Client: The target is the Corynebacterium protein annotated "Asp23 family, cell envelope-related function", possibly a single domain of it.

Target sequence: MAAFSVTQDAAEAIRDVALSVDGVAGVSGGRMGQAFLRVSGAMIEGIQLIDDTVPHLALHLTYDLSSRRQIPAIVTDVRSAVLALPAFAELALGSNADSDSGAGSDSGSSAGSEPRIDVVFDDAA

Starting minibinder: NRRFAFEYEEIRDEGKAVVYFYDPNGLPVSPEIFEEIKEYFTENFESNGFDVRYEKDGDFYVMIARPRQ

The predicted pose of the binder on its target:
């Protein structure tokens, strides 16, 4: 199983869709600074790569207390929104490993397991 | 604004979530502030189909939440 490399566009899409969910006040770098993803010379706050072979990611968010929204409902919405992203779905199919533009394609790649996204709230605002 | 912080973490392999509560400096919250937190978080999770219980880990208050079956 090949290790996954998350593109800058995919990482930004994941962060942005999480921020669009009602009840999310922001992203967080984590209590230990573990929620930064290095991509193409940049650092994307809010994403922790736990296992790059699945992949398995954790999103670190800040909860909007004034929303009064149930945290479990926010978690469900965030996960659903991320899993629906084209950029994330391409990770699930393993297509980013064999769909480099302009390269001879190996279209026989297969994804053996679903990518996983966990949700963490590190603070409230 | 509010004078507390918390950390929510899913432990999906065990079917639970865990929430730790802190003051803004990462220290334990007072019992008075915890009673306000407890009311808010209990309603927040139980209204969404979770059962909650509270424990202490040293001086820190912790909530354990599990989906109601």
């Amino acid at each position: 199983m090949a290790a996954f490399s998350v593109t800058q566009d995919a990482a930004e899409a994941i962060r942005d869709v999480a921020l669009s969910v009602d009840g999310v006040a922001g992203v967080s770098g984590g209590r230990m600074g573990q929620a930064f993803l290095r991509v193409s010379g940049a650092m994307i706050e809010g994403i922790q790569l736990i296992d790059d072979t699945v992949p398995h990611l954790a999103l670190h968010l800040t909860y909007d207390l004034s929303s009064r929204r149930q945290i479990p409902a926010i978690v469900t919405d965030v996960r659903s929104a991320v899993l629906a992203l084209p950029a994330f779905a391409e990770l699930a199919l393993g297509s980013n490993a064999d769909s480099d533009s302009g390269a001879g394609s190996d279209s026989g790649s297969s994804a053996g397991s679903e990518p996983r996204i966990d949700v963490v709230f590190d603070d409230a605002a | 604004n509010r004078r507390f912080a918390f950390e929510y973490e899913e432990i999906r392999d065990e079917g639970k979530a865990v929430v730790y509560f802190y003051d803004p400096n990462g220290l334990p919250v007072s019992p008075e502030i915890f009673e306000e937190i407890k009311e808010y978080f209990t309603e927040n999770f139980e209204s969404n189909g979770f059962d909650v219980r509270y424990e202490k880990d040293g001086d820190f208050y912790v909530m354990i939440a599990r989906p109601r079956q």

Consultant: All structures and binding effects discussed here are predicted by computation rather than measured.

Client: The first design is E7M+Y8E, in the binder's first strand. E7 lies against target R31, near the like-charged D122. Y8 touches target I71, V75 and F121, and pairs with the F121 backbone. What happens?

Consultant: The modelled interface deteriorates sharply, and the starting design remains the current lead. No reliable binding arrangement emerges. Putting a carboxylate where an aromatic ring covers hydrophobic residues is a likely cause, though E7M may contribute.

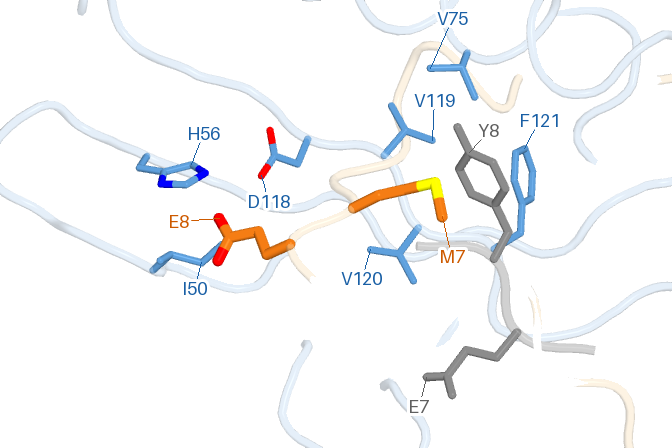
E7M+Y8E overlaid on the starting pose near target V75, V120 and F121, with old side chains gray, new ones orange and target residues blue. Only one of the repeated predictions is pictured each time, with dashes for its possible hydrogen bonds; the text follows the consensus of the predictions, so the two can differ.

Client: What about D13G+F41M? Binder D13, in a loop, forms a salt bridge with target R116, and the helix residue F41 touches target I71.

Consultant: Predicted affinity falls, so neither is kept. G13 loses the salt bridge while M41 still reaches target I71, and the binder's first strand gains contacts with target V120 and D122. The lost charge pair or lost ring may outweigh those gains.

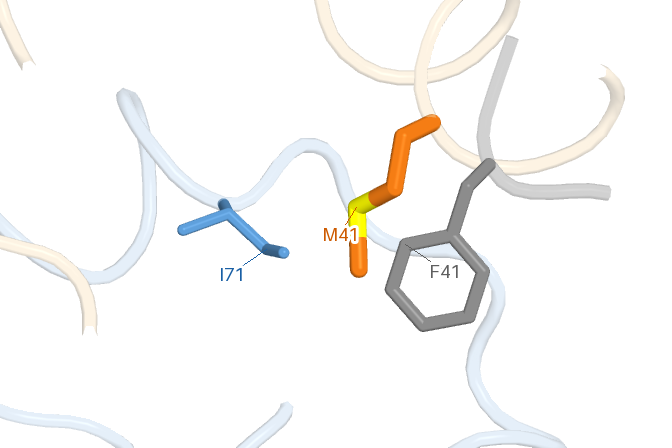
F41M beside target I71.

Client: F6Y+Y8F exchanges the first strand's aromatics. F6 sits among target Y63, I71, F121 and A124, while Y8 covers target I71, V75 and F121.

Consultant: The exchange is strongly disfavored by the calculation and is dropped. The binder cannot be placed with confidence. A hydroxyl may fit poorly at position 6 or be missed at position 8; this pair cannot distinguish the two.

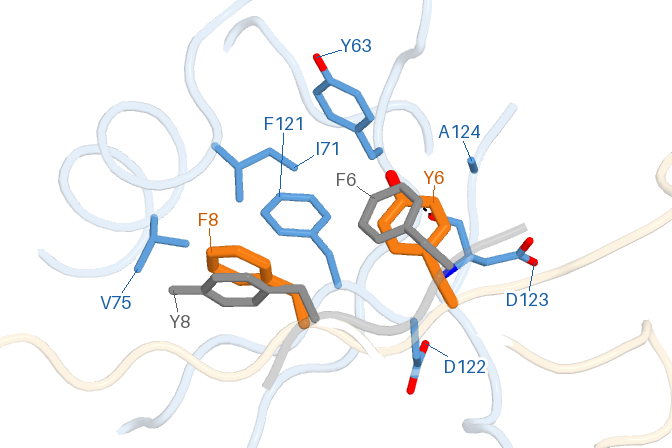
F6Y+Y8F with target Y63, I71, V75 and F121.

Client: And N48A? This binder helix residue rests against target Q70 and P72.

Consultant: The modelled interface improves, making this the current lead. A48 touches the same residues, so the contacts alone do not explain it. Alanine plausibly stabilizes the helix and meets the proline ring without burying a polar amide.

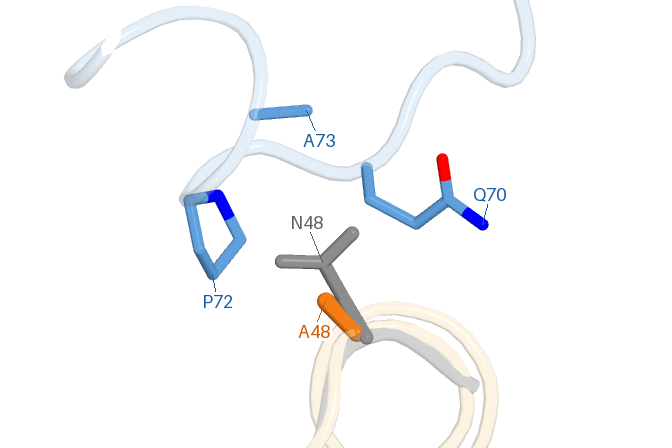
N48A next to target Q70, P72 and A73.

Client: How does R12P+Y22F fare? The binder's loop residue R12 lies against the like-charged target R79, and Y22, on the second strand, touches target R31.

Consultant: Predicted affinity is about unchanged, and the current lead stays. P12 only grazes target R116, while F22 keeps the contact with target R31. Removing the apparent repulsion brings no net benefit in this pair.

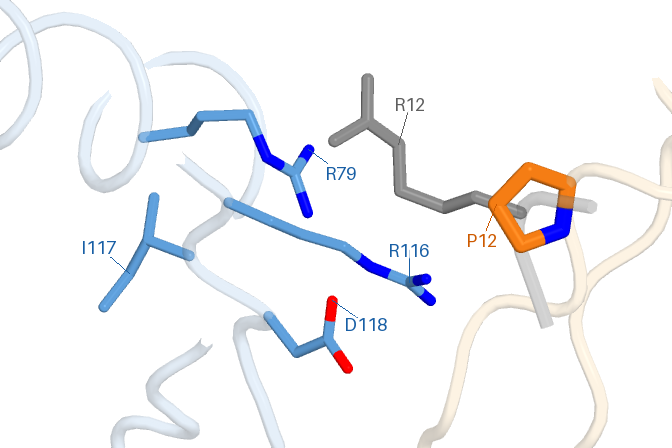
R12P near target R79, R116 and D118.

Client: Consider Y8V+E10R. Y8 has its hydrophobic contacts and backbone pairing with target F121. E10, on the same strand, forms a salt bridge with target R79 near target D118.

Consultant: Predicted affinity falls steeply, and both are discarded. V8 merely brushes the target and loses the backbone pairing, and R10 finds no stable partner. Binder I11 and N44 gain some packing. Valine is probably too short to replace the ring, and target R79 may repel the new arginine.

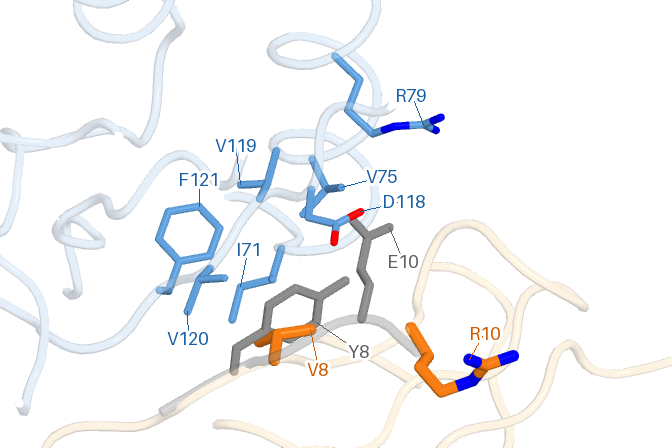
Y8V+E10R with target I71, V75, R79 and F121.

Client: F6Y+F50Y adds a hydroxyl to each ring. F6 contacts target Y63, I71, F121 and A124, and F50, on the third strand, meets target P72.

Consultant: This is predicted to be damaging and is not adopted. Y50 stays on target P72, but Y6 trades its hydrophobic partners for packing and a backbone hydrogen bond with target D123. Contacts at the binder's N-terminus rearrange, and binder Y40 loses its packing against target Y63. The hydroxyl at position 6 may be pushing that ring out of its site.

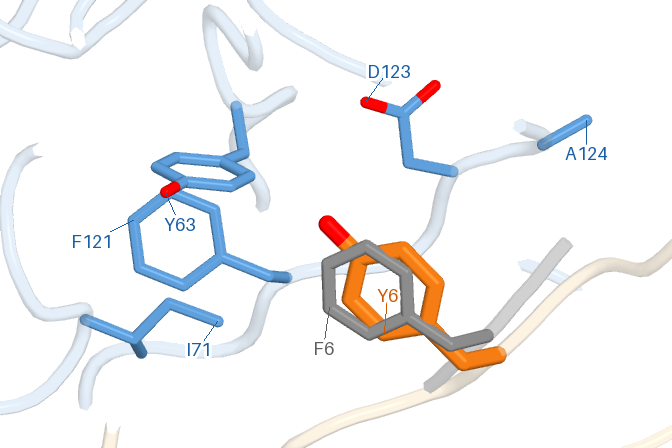
F6Y among target Y63, I71, F121 and D123.

Client: What does Y22F do alone, where the tyrosine leans on target R31?

Consultant: It is predicted to be tolerated, without displacing the current lead. F22 still meets target R31, although binder R2 and F6 lose contacts with target A124. The hydroxyl at position 22 appears dispensable.

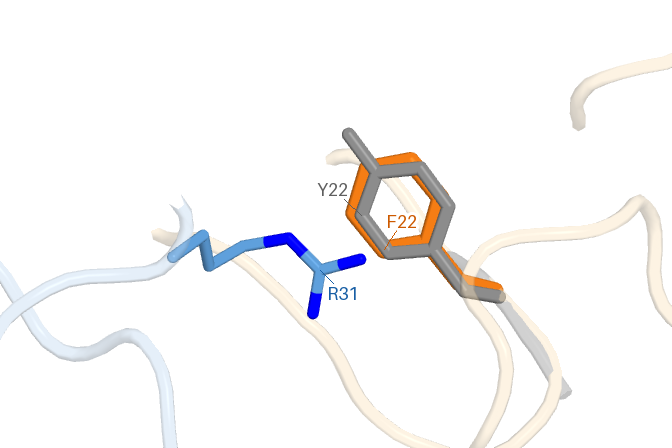
Y22F beside target R31.

Client: N44Y+F45L changes the binder's helix. N44 hydrogen-bonds to target Y63 and the backbone of R69 and I71, and touches Q70. F45 rests on target I71 and P72.

Consultant: The calculation heavily disfavors this design, so it is set aside. It yields no dependable complex. Tyrosine probably cannot reproduce the compact amide's hydrogen bonds, and leucine may cover less surface than phenylalanine.

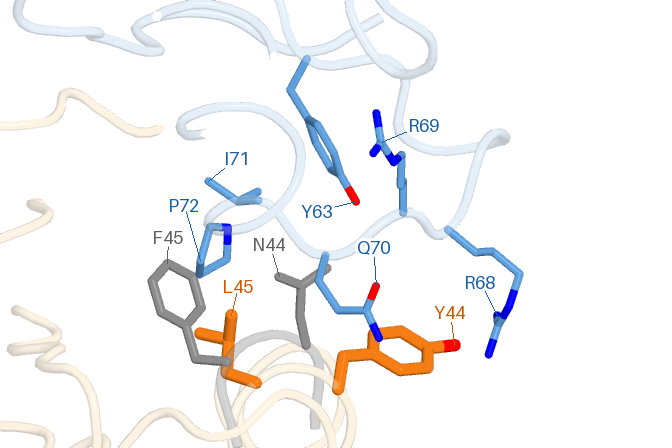
N44Y+F45L overlaid on the earlier pose, with target Y63, R69, I71 and P72.

Client: And E10F, which replaces the glutamate paired with target R79 and close to target D118?

Consultant: Predicted affinity holds roughly level, and the current lead is retained. F10 makes no lasting contact. Binder R12 leaves target R79 for a salt bridge with target D118, perhaps compensating, while binder R2 loses its links to target D123 and A124. The original salt bridge at position 10 seems optional.

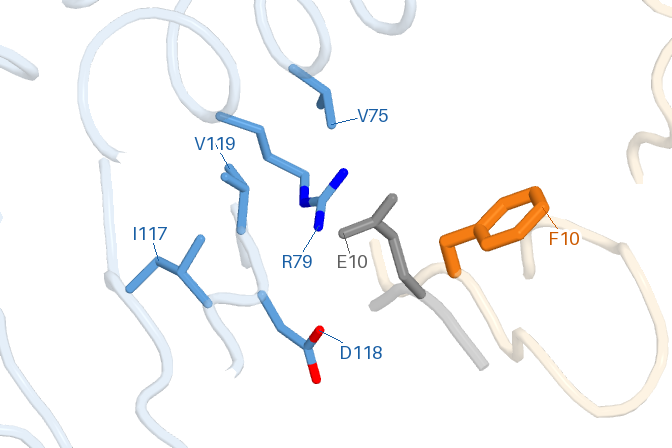
E10F near target V75, R79 and D118.

Client: What about N44V alone, at the asparagine that bonds to target Y63 and the backbone of R69 and I71?

Consultant: The modelled interface deteriorates severely, so N44 stays. The binder has no convincing placement. Valine is similar in size but its side chain cannot hydrogen-bond, which suggests that the amide's network anchors this helix to the target.

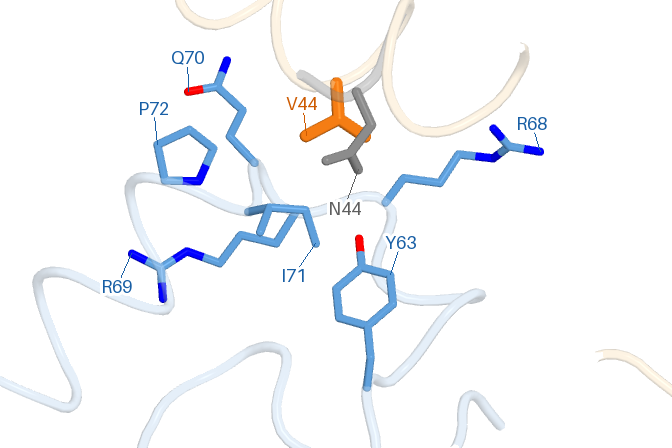
N44V with target Y63, R69, Q70 and I71.

Client: F6R replaces the ring that sits among target Y63, I71, F121 and A124. What is the result?

Consultant: It is predicted to be highly damaging, and F6 is kept. No trustworthy pose is available. The likely problem is burying a charge in a largely hydrophobic site while giving up aromatic packing.

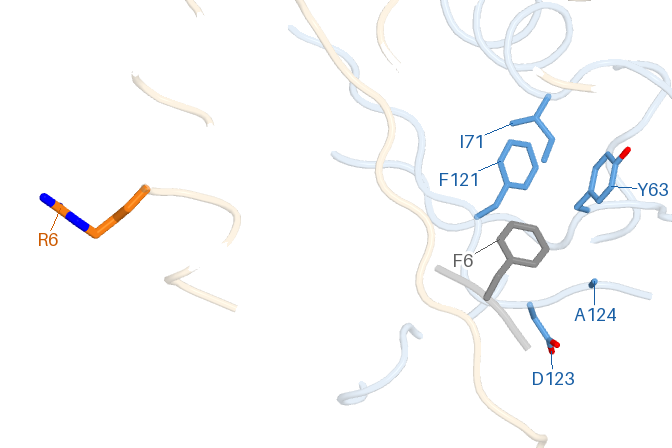
F6R overlaid on the earlier pose, among target Y63, I71, F121 and A124.

Client: F6L+N44D alters both that ring and the amide bonded to target Y63, R69 and I71.

Consultant: Predicted affinity falls a long way, and the pair is dropped. The binding geometry is unresolved. Aspartate keeps asparagine's shape but adds charge and lacks its side-chain hydrogen-bond donor, while leucine may underfill the aromatic site. Either could be responsible.

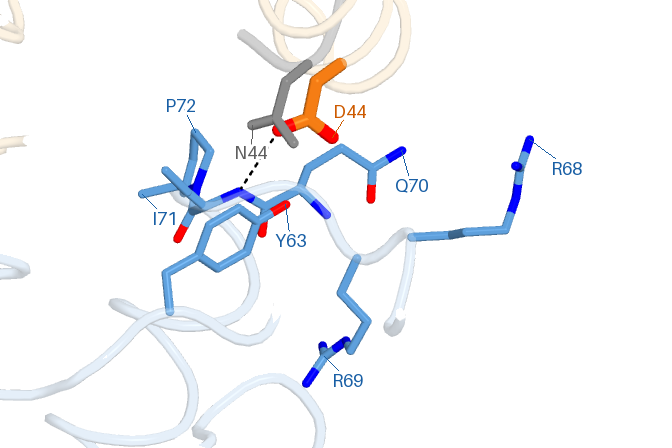
N44D with target Y63, R69, Q70 and I71.

Client: How about A5Q+E9R? Both lie in the binder's first strand, and neither old residue has a consistent target contact.

Consultant: Predicted affinity rises, and both join N48A in the current lead. Q5 hydrogen-bonds to target R31 and R9 lightly touches target V119, although binder Y40 loses its bond to the target L65 backbone. The new hydrogen bond may help, as may a more positive charge near the target strand bearing D118 and D122. Neither substitution can be credited alone.

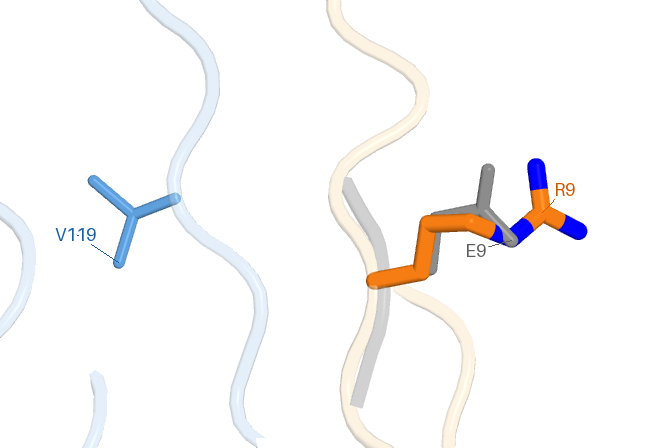
E9R beside target V119.

Client: In E7A+F41N, the strand residue E7 starts against target R31 and the like-charged D122, and the helix residue F41 against target I71.

Consultant: This design is strongly disfavored by the calculation and goes no further. No clear docking arrangement remains. A polar residue at position 41 could disturb hydrophobic packing, or alanine could remove a useful contact with target R31.

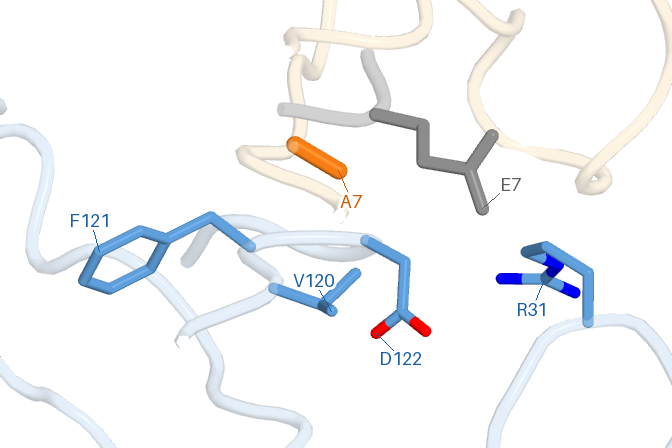
E7A near target R31, V120 and D122.

Client: What does F50Y do by itself, at the ring touching target P72?

Consultant: The modelled interface is about as good as before, so the current lead stands. Y50 keeps that contact, though binder F41 loses touch with target I71. This points to F6Y as the liability in F6Y+F50Y, allowing for the different background.

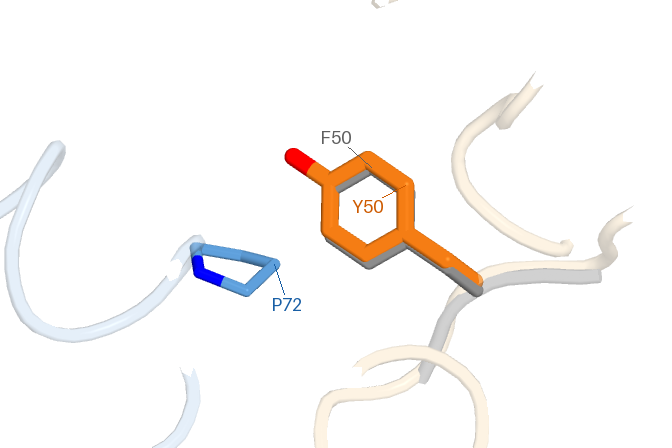
F50Y beside target P72.

Client: R3P+F34L changes the binder's N-terminal loop and its helix. Neither old residue steadily touches the target.

Consultant: The pair is predicted to be advantageous and enters the current lead. The new residues also lack steady contacts, but the first strand's partners shift. Binder Q5 moves from target R31 to D123, and binder F6 gains backbone hydrogen bonds with target D123 while losing F121. Binder E7 stops packing against target D122. Proline may restrain the loop, or leucine may adjust the fold, but the contacts do not establish the cause.

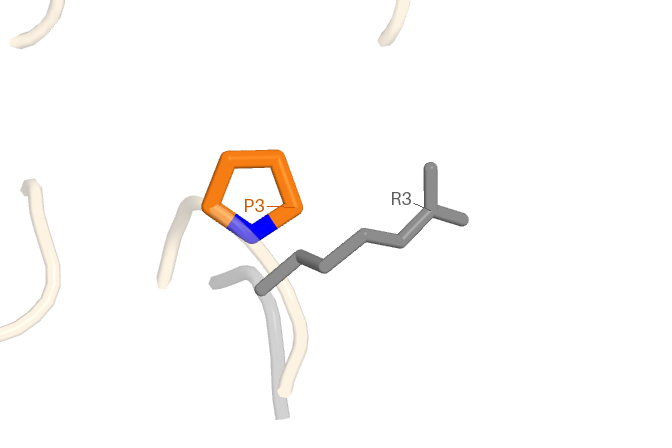
R3P, with no target residue near enough to be drawn.

Client: And R9W+S47E? The strand residue R9 now rests on target V120, and the helix residue S47 hydrogen-bonds to target Q70.

Consultant: The modelled interface deteriorates greatly, and neither is kept. W9 touches target A58, H60 and V120, E47 still bonds to target Q70, and binder E7 gains a salt bridge with target R31. However, binder Q5 loses its packing and F6 its backbone bonds with target D123. The added contacts may come at the cost of strand alignment, though the pair leaves the cause open.

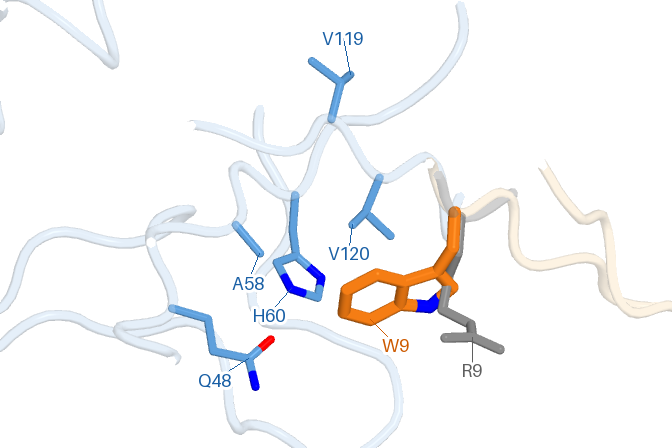
R9W with target A58, H60 and V120.

Client: Which design is best overall?

Consultant: The one carrying R3P+A5Q+E9R+F34L+N48A. The calculation favors it by a wide margin over the start, and its interface is confidently predicted.

Final sequence: NRPFQFEYREIRDEGKAVVYFYDPNGLPVSPEILEEIKEYFTENFESAGFDVRYEKDGDFYVMIARPRQ

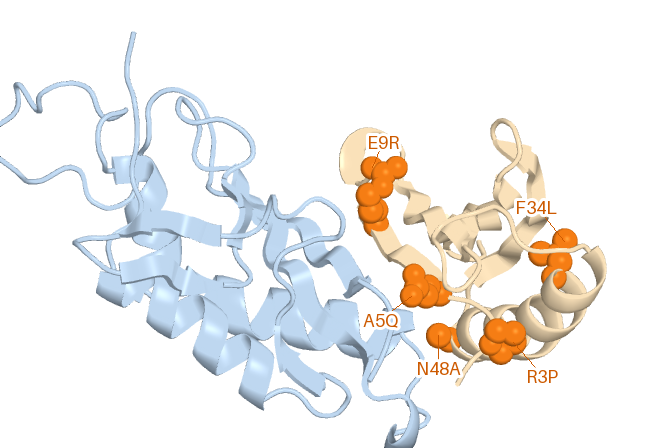
The whole final complex, with the target pale blue, the binder pale orange and side chains that differ from the start as orange spheres.

Client: What does this target want from a binder?

Consultant: The predictions favor a binder strand that pairs with the target backbone at F121 and D123, with phenylalanine at position 6 and tyrosine at 8 covering the hydrophobic surface around target I71. On the binder's helix, they favor asparagine at 44, bonded to target Y63 and the R69 and I71 backbone, and a small alanine at 48 against target Q70 and P72. Binder Y40, F45 and F50 add aromatic packing nearby. Q5 with R9, and P3 with L34, are favored as pairs.

There is predicted latitude at binder positions 22 and 50, which accept phenylalanine or tyrosine, and at 10, where the salt bridge can be given up. The calculations argue most directly against arginine at 6 and valine at 44. Paired substitutions also advise caution with a hydroxyl at 6, with removing the rings at 8 or 41, and with gaining side-chain contacts at the expense of backbone pairing.